Q: The target is alpha-copaene synthase from Lamiales: MKELVRYYFAEAKWRHEKHKPTTEEYIRVATMSCGYTSLIIISFLGMGNVATKEAFDWVLSQPDMVSASLIICRLTDDIVGHEFERKREHIPSSIECYTEEHNVSKRDAMYEFNNRIQGAWKDMNEGFLKPTKIPVPLLYRIFNFTRVIEVMYSKGDWYTHVGPEMQSFIKQLLIDPIPIP

The starting minibinder is: MSELIEVFKGMDPEEAIEVLLLLIIFMLMRGGISKEEAEKLKDLLKEAMKKNGVDSKEIIDYLQELIDEMSQ

Structure prediction before any mutation:
């Protein structure tokens, strides 16, 4: 949690000072400030004896699979927020950093970031190559959460419908399931 | 929403509930949902935990701490 606060402070400082970081500087800070590593740790705590100390140490070492998940989740959020025309208040994004740094169009930046997401999925899949450092069920928790984030954001209107749609979804799936053939 | 259903078909109720809790936490951190909406979703998932015999206390506690911190 203390490292998470440090990354949030860095983002707030950038906004106050109107600092224009490089794209790679922005992405590094933004992926860490979303607290994603903490979410993986908490997910592992729910796995009981499958999640050994070695598994937690592995996550904290920032392996390629964890880094790939961070990239997918953060860049997907940045792309969807841009396509949704930033209905929330204006906030600098990796797209803006990239276009200013390289003097290219926003369409070019979105193309580049989609390519980075595709590359990150390859890194994610490579994390399953045997022998694995930690038990495969733990790797699936990282993989499945990343898939859910990508699917949830791909609709583009999640900002306006998340609450009511999510409530209905939870009821249908887990409380009062509707029979599905 | 049907694409989301397909993703969850491969999960048992315990994993589905935990992934949904993590998603709520992620969206709350990103400012994508309000504290009030997060509370409603949390309560609904607690009902789902009871219905399905699932205990995800660690993730529930973390979500509650986050909601409490954002209220200060």
């Amino acid at each position: 949690m203390k490292e998470l606060v440090r990354y949030y402070f860095a983002e707030a400082k950038w906004r106050h000072e109107k600092h224009k970081p490089t794209t790679e500087e922005y992405i590094r800070v933004a992926t860490m400030s979303c607290g994603y590593t903490s979410l993986i740790i908490i997910s592992f705590l729910g796995m009981g004896n499958v999640a050994t100390k070695e598994a937690f140490d592995w996550v904290l070492s920032q392996p390629d699979m964890v880094s790939a998940s961070l990239i997918i989740c953060r860049l997907t959020d940045d792309i969807v927020g841009h396509e949704f025309e930033r209905k929330r208040e204006h906030i600098p994004s990796s797209i803006e950093c990239y276009t200013e740094e390289h003097n290219v169009s926003k369409r070019d930046a979105m193309y580049e970031f989609n390519n980075r997401i595709q590359g990150a999925w390859k890194d994610m899949n490579e994390g399953f190559l045997k022998p694995t450092k930690i038990p495969v069920p733990l790797l699936y928790r990282i993989f499945n959460f990343t898939r859910v984030i990508e699917v949830m954001y791909s609709k583009g209107d999640w900002y306006t419908h998340v609450g009511p749609e999510m409530q209905s979804f939870i009821k249908q799936l887990l409380i009062d399931p509707i029979p599905i053939p | 929403m049907s694409e989301l259903i397909e993703v969850f078909k491969g999960m048992d109720p315990e994993e589905a509930i935990e992934v949904l809790l993590l998603l709520i936490i992620f969206m709350l951190m990103r400012g994508g949902i309000s504290k009030e909406e997060a509370e409603k979703l949390k309560d609904l998932l607690k009902e789902a935990m009871k219905k399905n015999g699932v205990d995800s206390k660690e993730i529930i506690d973390y979500l509650q701490e986050l909601i409490d911190e954002m209220s200060q």

A: Every structure and outcome here is a computed prediction, not a measurement.

Q: Is predicted binding diminished in the V7E+N52V variant?

A: Yes, diminished, and no reliable pose emerges. In the starting design, binder V7 rests on target R147 and V151, and binder N52 hydrogen-bonds to the target's L174 backbone. Adding charge at the first site or losing that bond at the second could be responsible.

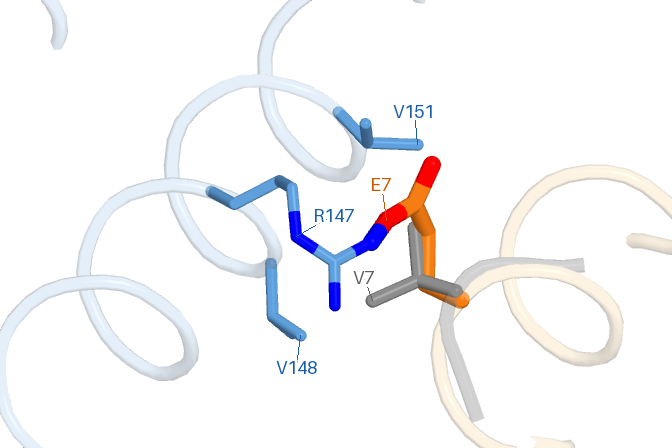
V7E beside target R147, V148 and V151, with the old side chain gray, the new one orange and target residues blue. Here and below, any dashes link polar atoms that lie close in one sampled model; the discussion ignores those that don't recur across predictions.

Q: Does L22K+E37R+L44F+Y62D leave affinity intact?

A: No, predicted affinity drops, and the binder cannot be placed confidently. Its L22 and Y62 normally cover a greasy patch around target L39, which charged replacements may suit poorly. Binder E37 and L44 also touch the target, so no single change can be blamed.

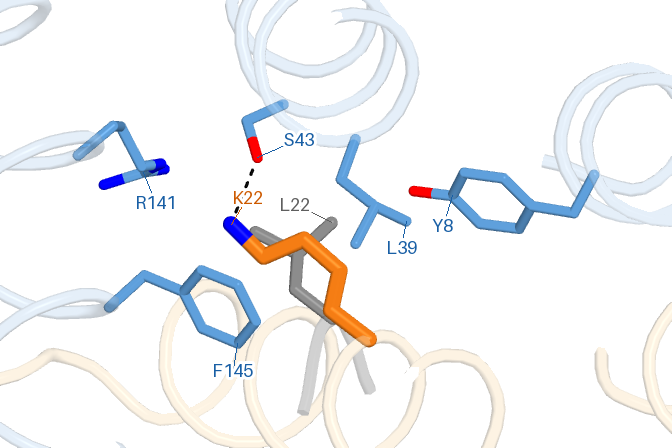
L22K near target L39, S43, R141 and F145.

Q: What happens to binding in the M1Y+P13T+L44R+I59K variant?

A: It is predicted to go down. Binder R44 leaves target Q167 and K171 for L174, and binder K59 brings positive charge near target R141. These shifts may outweigh new hydrogen bonds from Y1 and K59 to the target backbone.

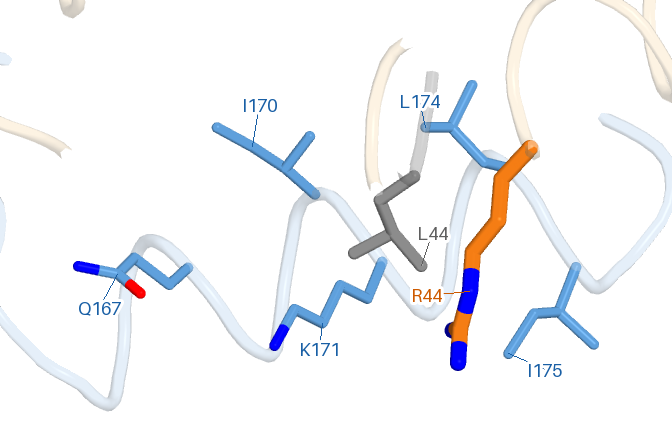
L44R with target Q167, I170, K171, L174 and I175.

Q: If E15D+L41H were adopted, would it be worth keeping?

A: Not especially; predicted binding barely changes. Binder position 15 trades a hydrogen bond to target N144 for a salt bridge with R141. Binder H41 keeps leucine's contacts with target M166 and Q167 and adds G163.

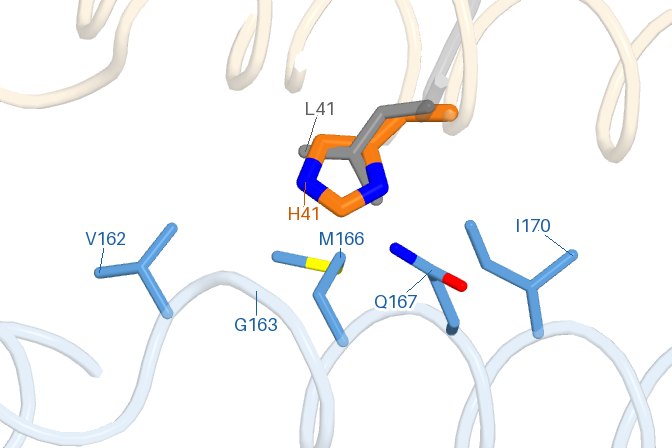
L41H beside target G163, M166 and Q167.

Q: Is binding diminished in the K51R variant?

A: No, it is predicted to be undiminished, though no better. The lysine only grazes the target, while arginine bonds to the target's I175 backbone and pairs with D176. Water may compete with such peripheral bonds. The starting design remains the incumbent.

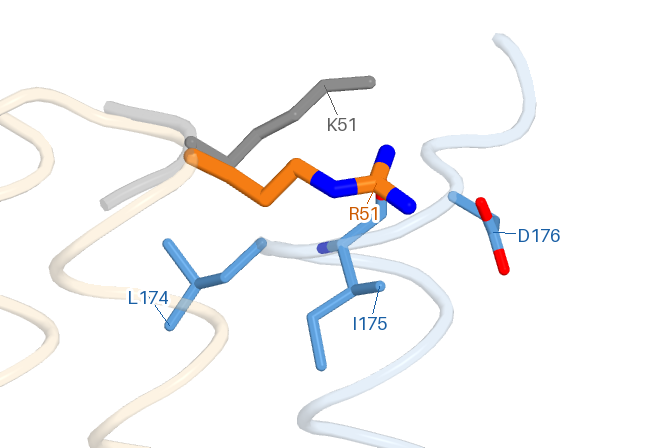
K51R near target L174, I175 and D176.

Q: Does E18D leave affinity intact?

A: Predicted affinity actually increases. The binder's aspartate keeps the salt bridge with target R141 and also nestles against it, suggesting that the shorter acid fits this spot more closely. E18D is carried forward.

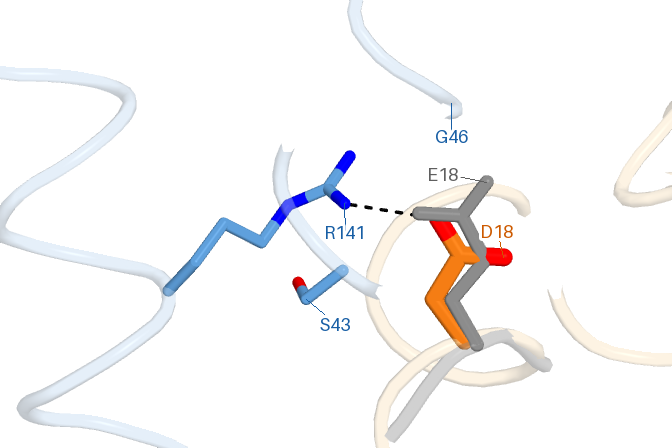
E18D with target S43, G46 and R141.

Q: What happens to binding in the E3T+K40E variant?

A: It likely stays put, according to the prediction. Binder position 3 gives up its contact with target V151 and its salt bridge to K155, while binder E40 gains a hydrogen bond to target Q167. These may cancel, or both may matter little.

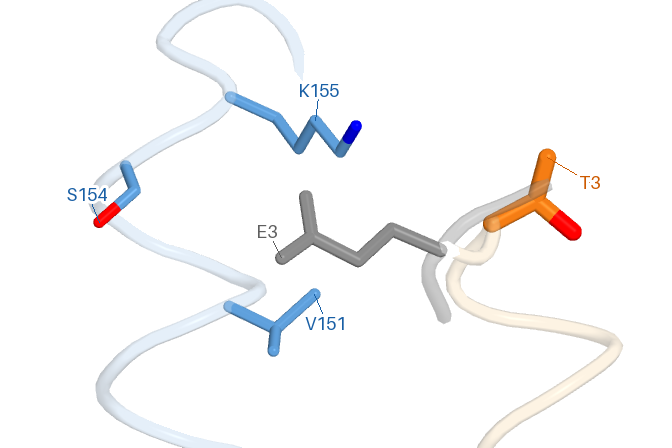
E3T near target V151, S154 and K155.

Q: Would K40S be worth keeping for binding purposes?

A: Not especially; computed binding hardly moves. Lysine and serine alike only brush target Q167, so this binder position seems to contribute little.

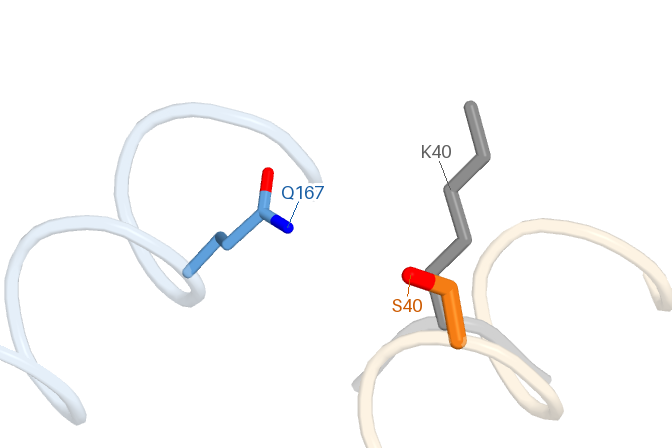
K40S beside target Q167.

Q: Is binding diminished in the E15Y+I25W variant?

A: Yes, it is predicted to weaken. Binder Y15 keeps the hydrogen bond to target N144 and adds one to the Y140 backbone, while binder W25 extends from target L39 to I42. Those gains do not explain the decline. Removing an acid beside target R141 might, as might binder D18 losing its packing there.

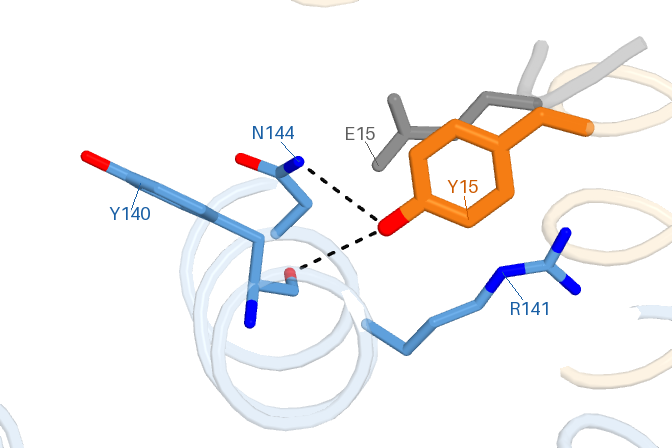
E15Y with target Y140, R141 and N144.

Q: Does F26H leave affinity intact?

A: It does more: predicted affinity rises. The binder's phenylalanine lies against target L39, F145, I149 and Y153. Histidine sits on target Y36 and L39 and hydrogen-bonds to Y153, as binder R30 now does too. A polar ring probably suits that tyrosine's hydroxyl better. F26H joins the incumbent.

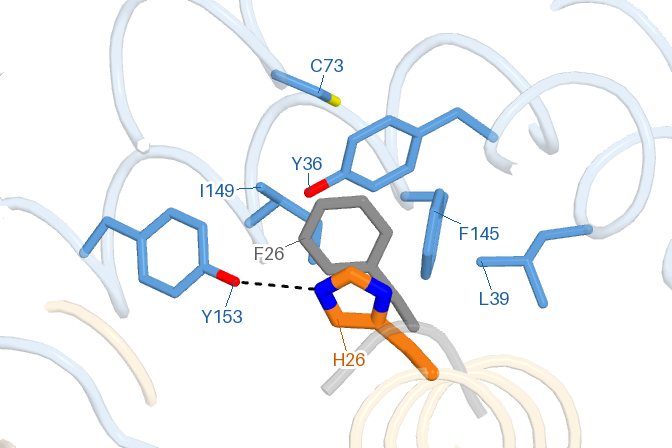
F26H among target Y36, L39, F145, I149 and Y153.

Q: What happens to binding in the A48R variant?

A: It is predicted to fall sharply, with no dependable pose. Binder A48 tucks against target L174 and I175, a snug, nonpolar spot that probably cannot hold a long, charged side chain.

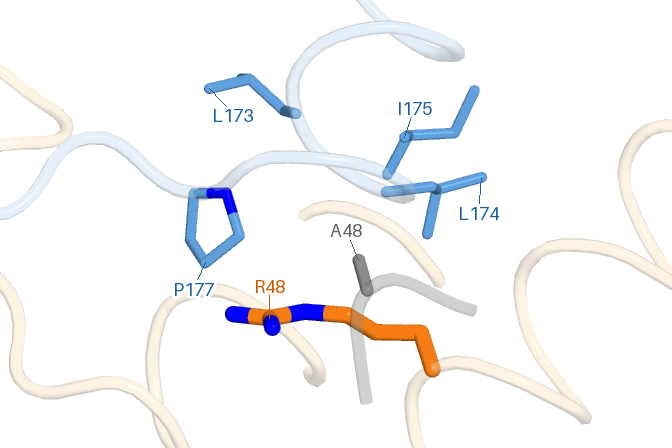
A48R near target L173, L174, I175 and P177.

Q: If G32M+E58V were adopted, would it be worth keeping?

A: Yes, predicted binding improves with it. In a binder loop, methionine reaches target Y153 where glycine makes no lasting contact. Binder V58 replaces an acid against target L45 and also touches G46. Both plausibly add nonpolar coverage, though their shares are unknown, and both are carried forward.

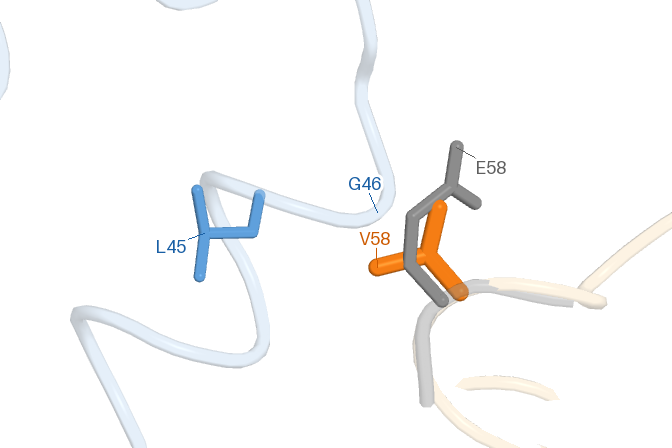
E58V beside target L45 and G46.

Q: Is binding diminished in the E14N+E15W+E47Q+V58F variant?

A: Yes, greatly, in the prediction. Binder W15 lies on target Y140 and R141 but forfeits the glutamate's salt bridge to R141 and hydrogen bond to N144. Binder N14 loses a faint contact, while Q47 and F58 keep their predecessors' partners. Position 15 is a reasonable suspect, but it is not changed alone.

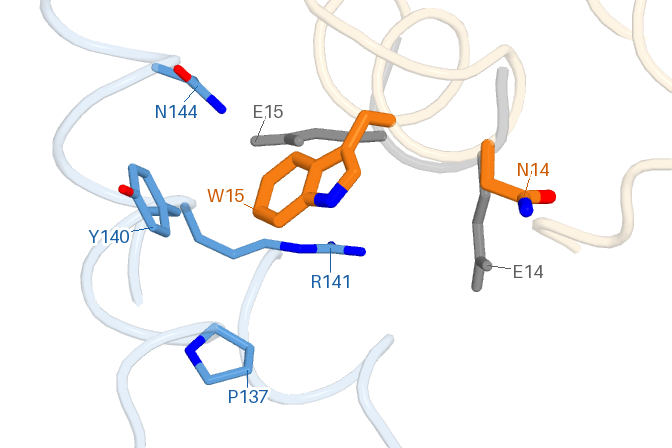
E15W and E14N with target Y140, R141 and N144.

Q: Does I5Q+V19Q+L20Q+L66Y leave affinity intact?

A: Predicted affinity actually increases. Binder position 19 leaves target V148 to lie along N144 and F145 and hydrogen-bond to the R141 backbone. Binder position 20 moves from target F169 and I170 to M166. Binder Q5 still touches target F169, and Y66, like the leucine, has no stable target contact. The new bond may help, as may binder M32 spreading onto target M152 and Y159. The whole set enters the incumbent.

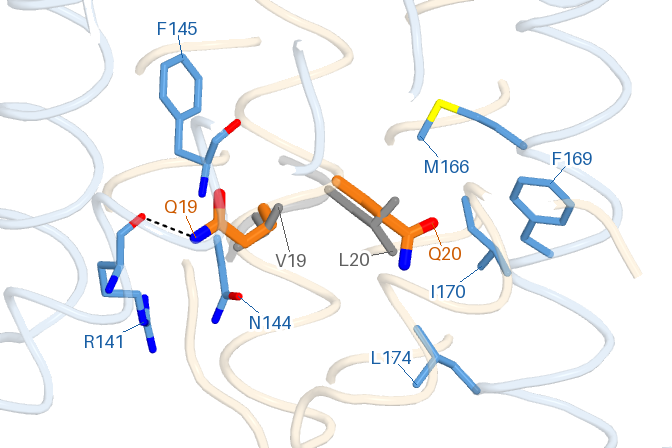
V19Q and L20Q with target R141, N144, F145, M166, F169 and I170.

Q: What happens to binding in the I33Q+L44F variant?

A: It is expected to go down steeply, and the pose becomes uncertain. Binder I33 only skims target G163, whereas L44 fits against target Q167, I170 and K171. A rigid ring may crowd that site. The earlier variant containing L44F also lacks a reliable pose, but neither isolates it.

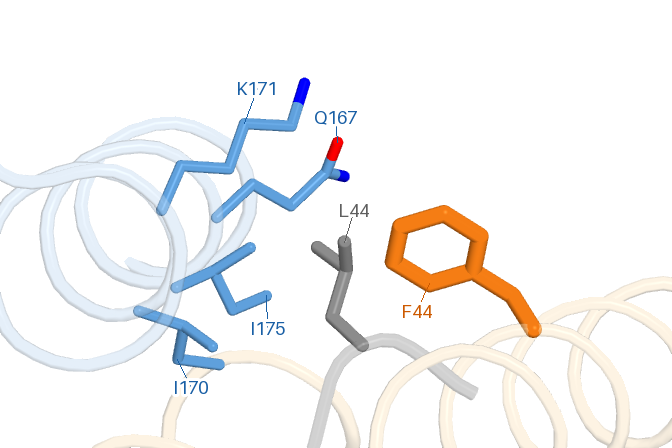
L44F, with the variant laid onto the earlier design's pose, near target Q167, I170, K171 and I175.

Q: Would L22K alone be worth keeping?

A: No, predicted binding declines with it. Binder L22 sits among target L39, I42, S43 and F145. Lysine hydrogen-bonds to S43 but loses I42, and binder R30 loses its bond to target Y153. Burying a charge in these oily surroundings probably costs more than new bonds return.

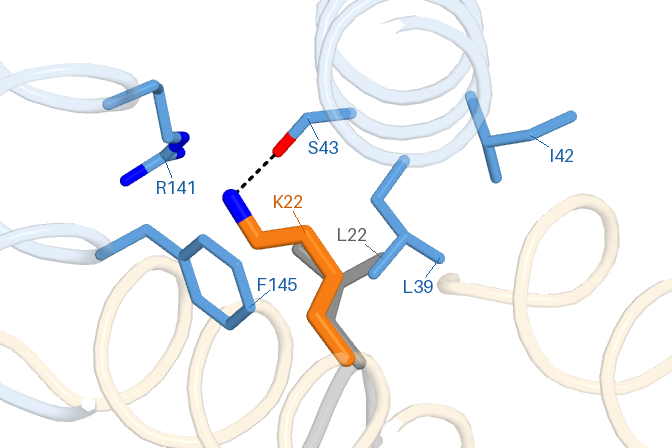
L22K among target L39, I42, S43, R141 and F145.

Q: Is binding diminished in the N52Y variant?

A: No, predicted binding is about level. The binder's tyrosine swaps the hydrogen bond to the target's L174 backbone for backbone bonds at L173 and I178, and leans on P177. Binder I24 and E47 lose contacts, perhaps offsetting this. The incumbent stands.

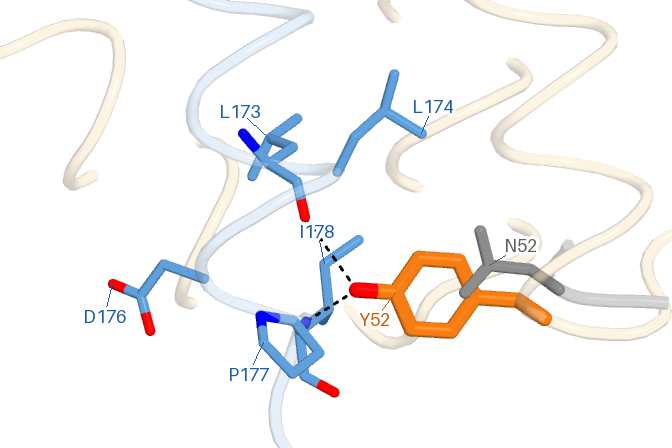
N52Y with target L173, L174, P177 and I178.

Q: Which design is best overall?

A: The one carrying I5Q+E18D+V19Q+L20Q+F26H+G32M+E58V+L66Y. It has a confidently modelled interface and is predicted to bind far better than the start.

Its sequence is: MSELQEVFKGMDPEEAIDQQLLLIIHMLMRGMISKEEAEKLKDLLKEAMKKNGVDSKVIIDYLQEYIDEMSQ

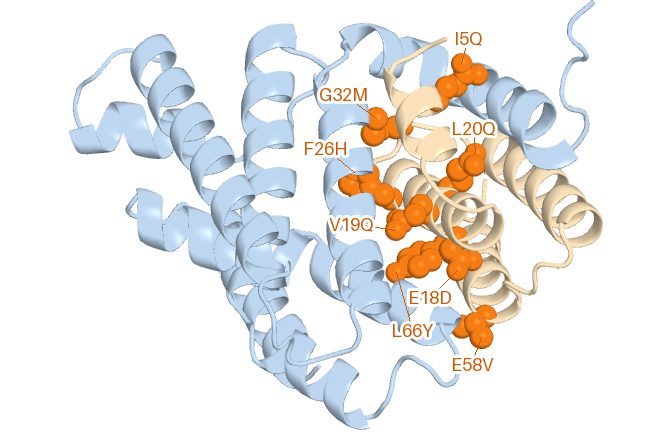
The final complex, with the target pale blue, the binder pale orange and side chains that differ from the start as orange spheres.

Q: What does this target want from a binder?

A: The predictions favor nonpolar packing with well-placed polar partners. Binder helix 2 carries much of the interface: leucine at 22 against target L39, I42 and F145, a short acid at 18 for target R141, and histidine at 26 for target Y153. An acid at binder 15 is also favored, though that evidence comes from combined changes, as does the support for glutamines at 19 and 20, methionine at 32 and valine at 58.

Along target Q167 to I175, the predictions favor a small residue at binder 48 and probably leucine at 44. A side chain that can bond to the target backbone appears useful at 52, while binder positions 40 and 51 seem tolerant.

They disfavor lysine at binder 22, arginine at 48 and, less certainly, aromatic rings at 15 or 44. Extra contacts alone do not ensure better predicted binding.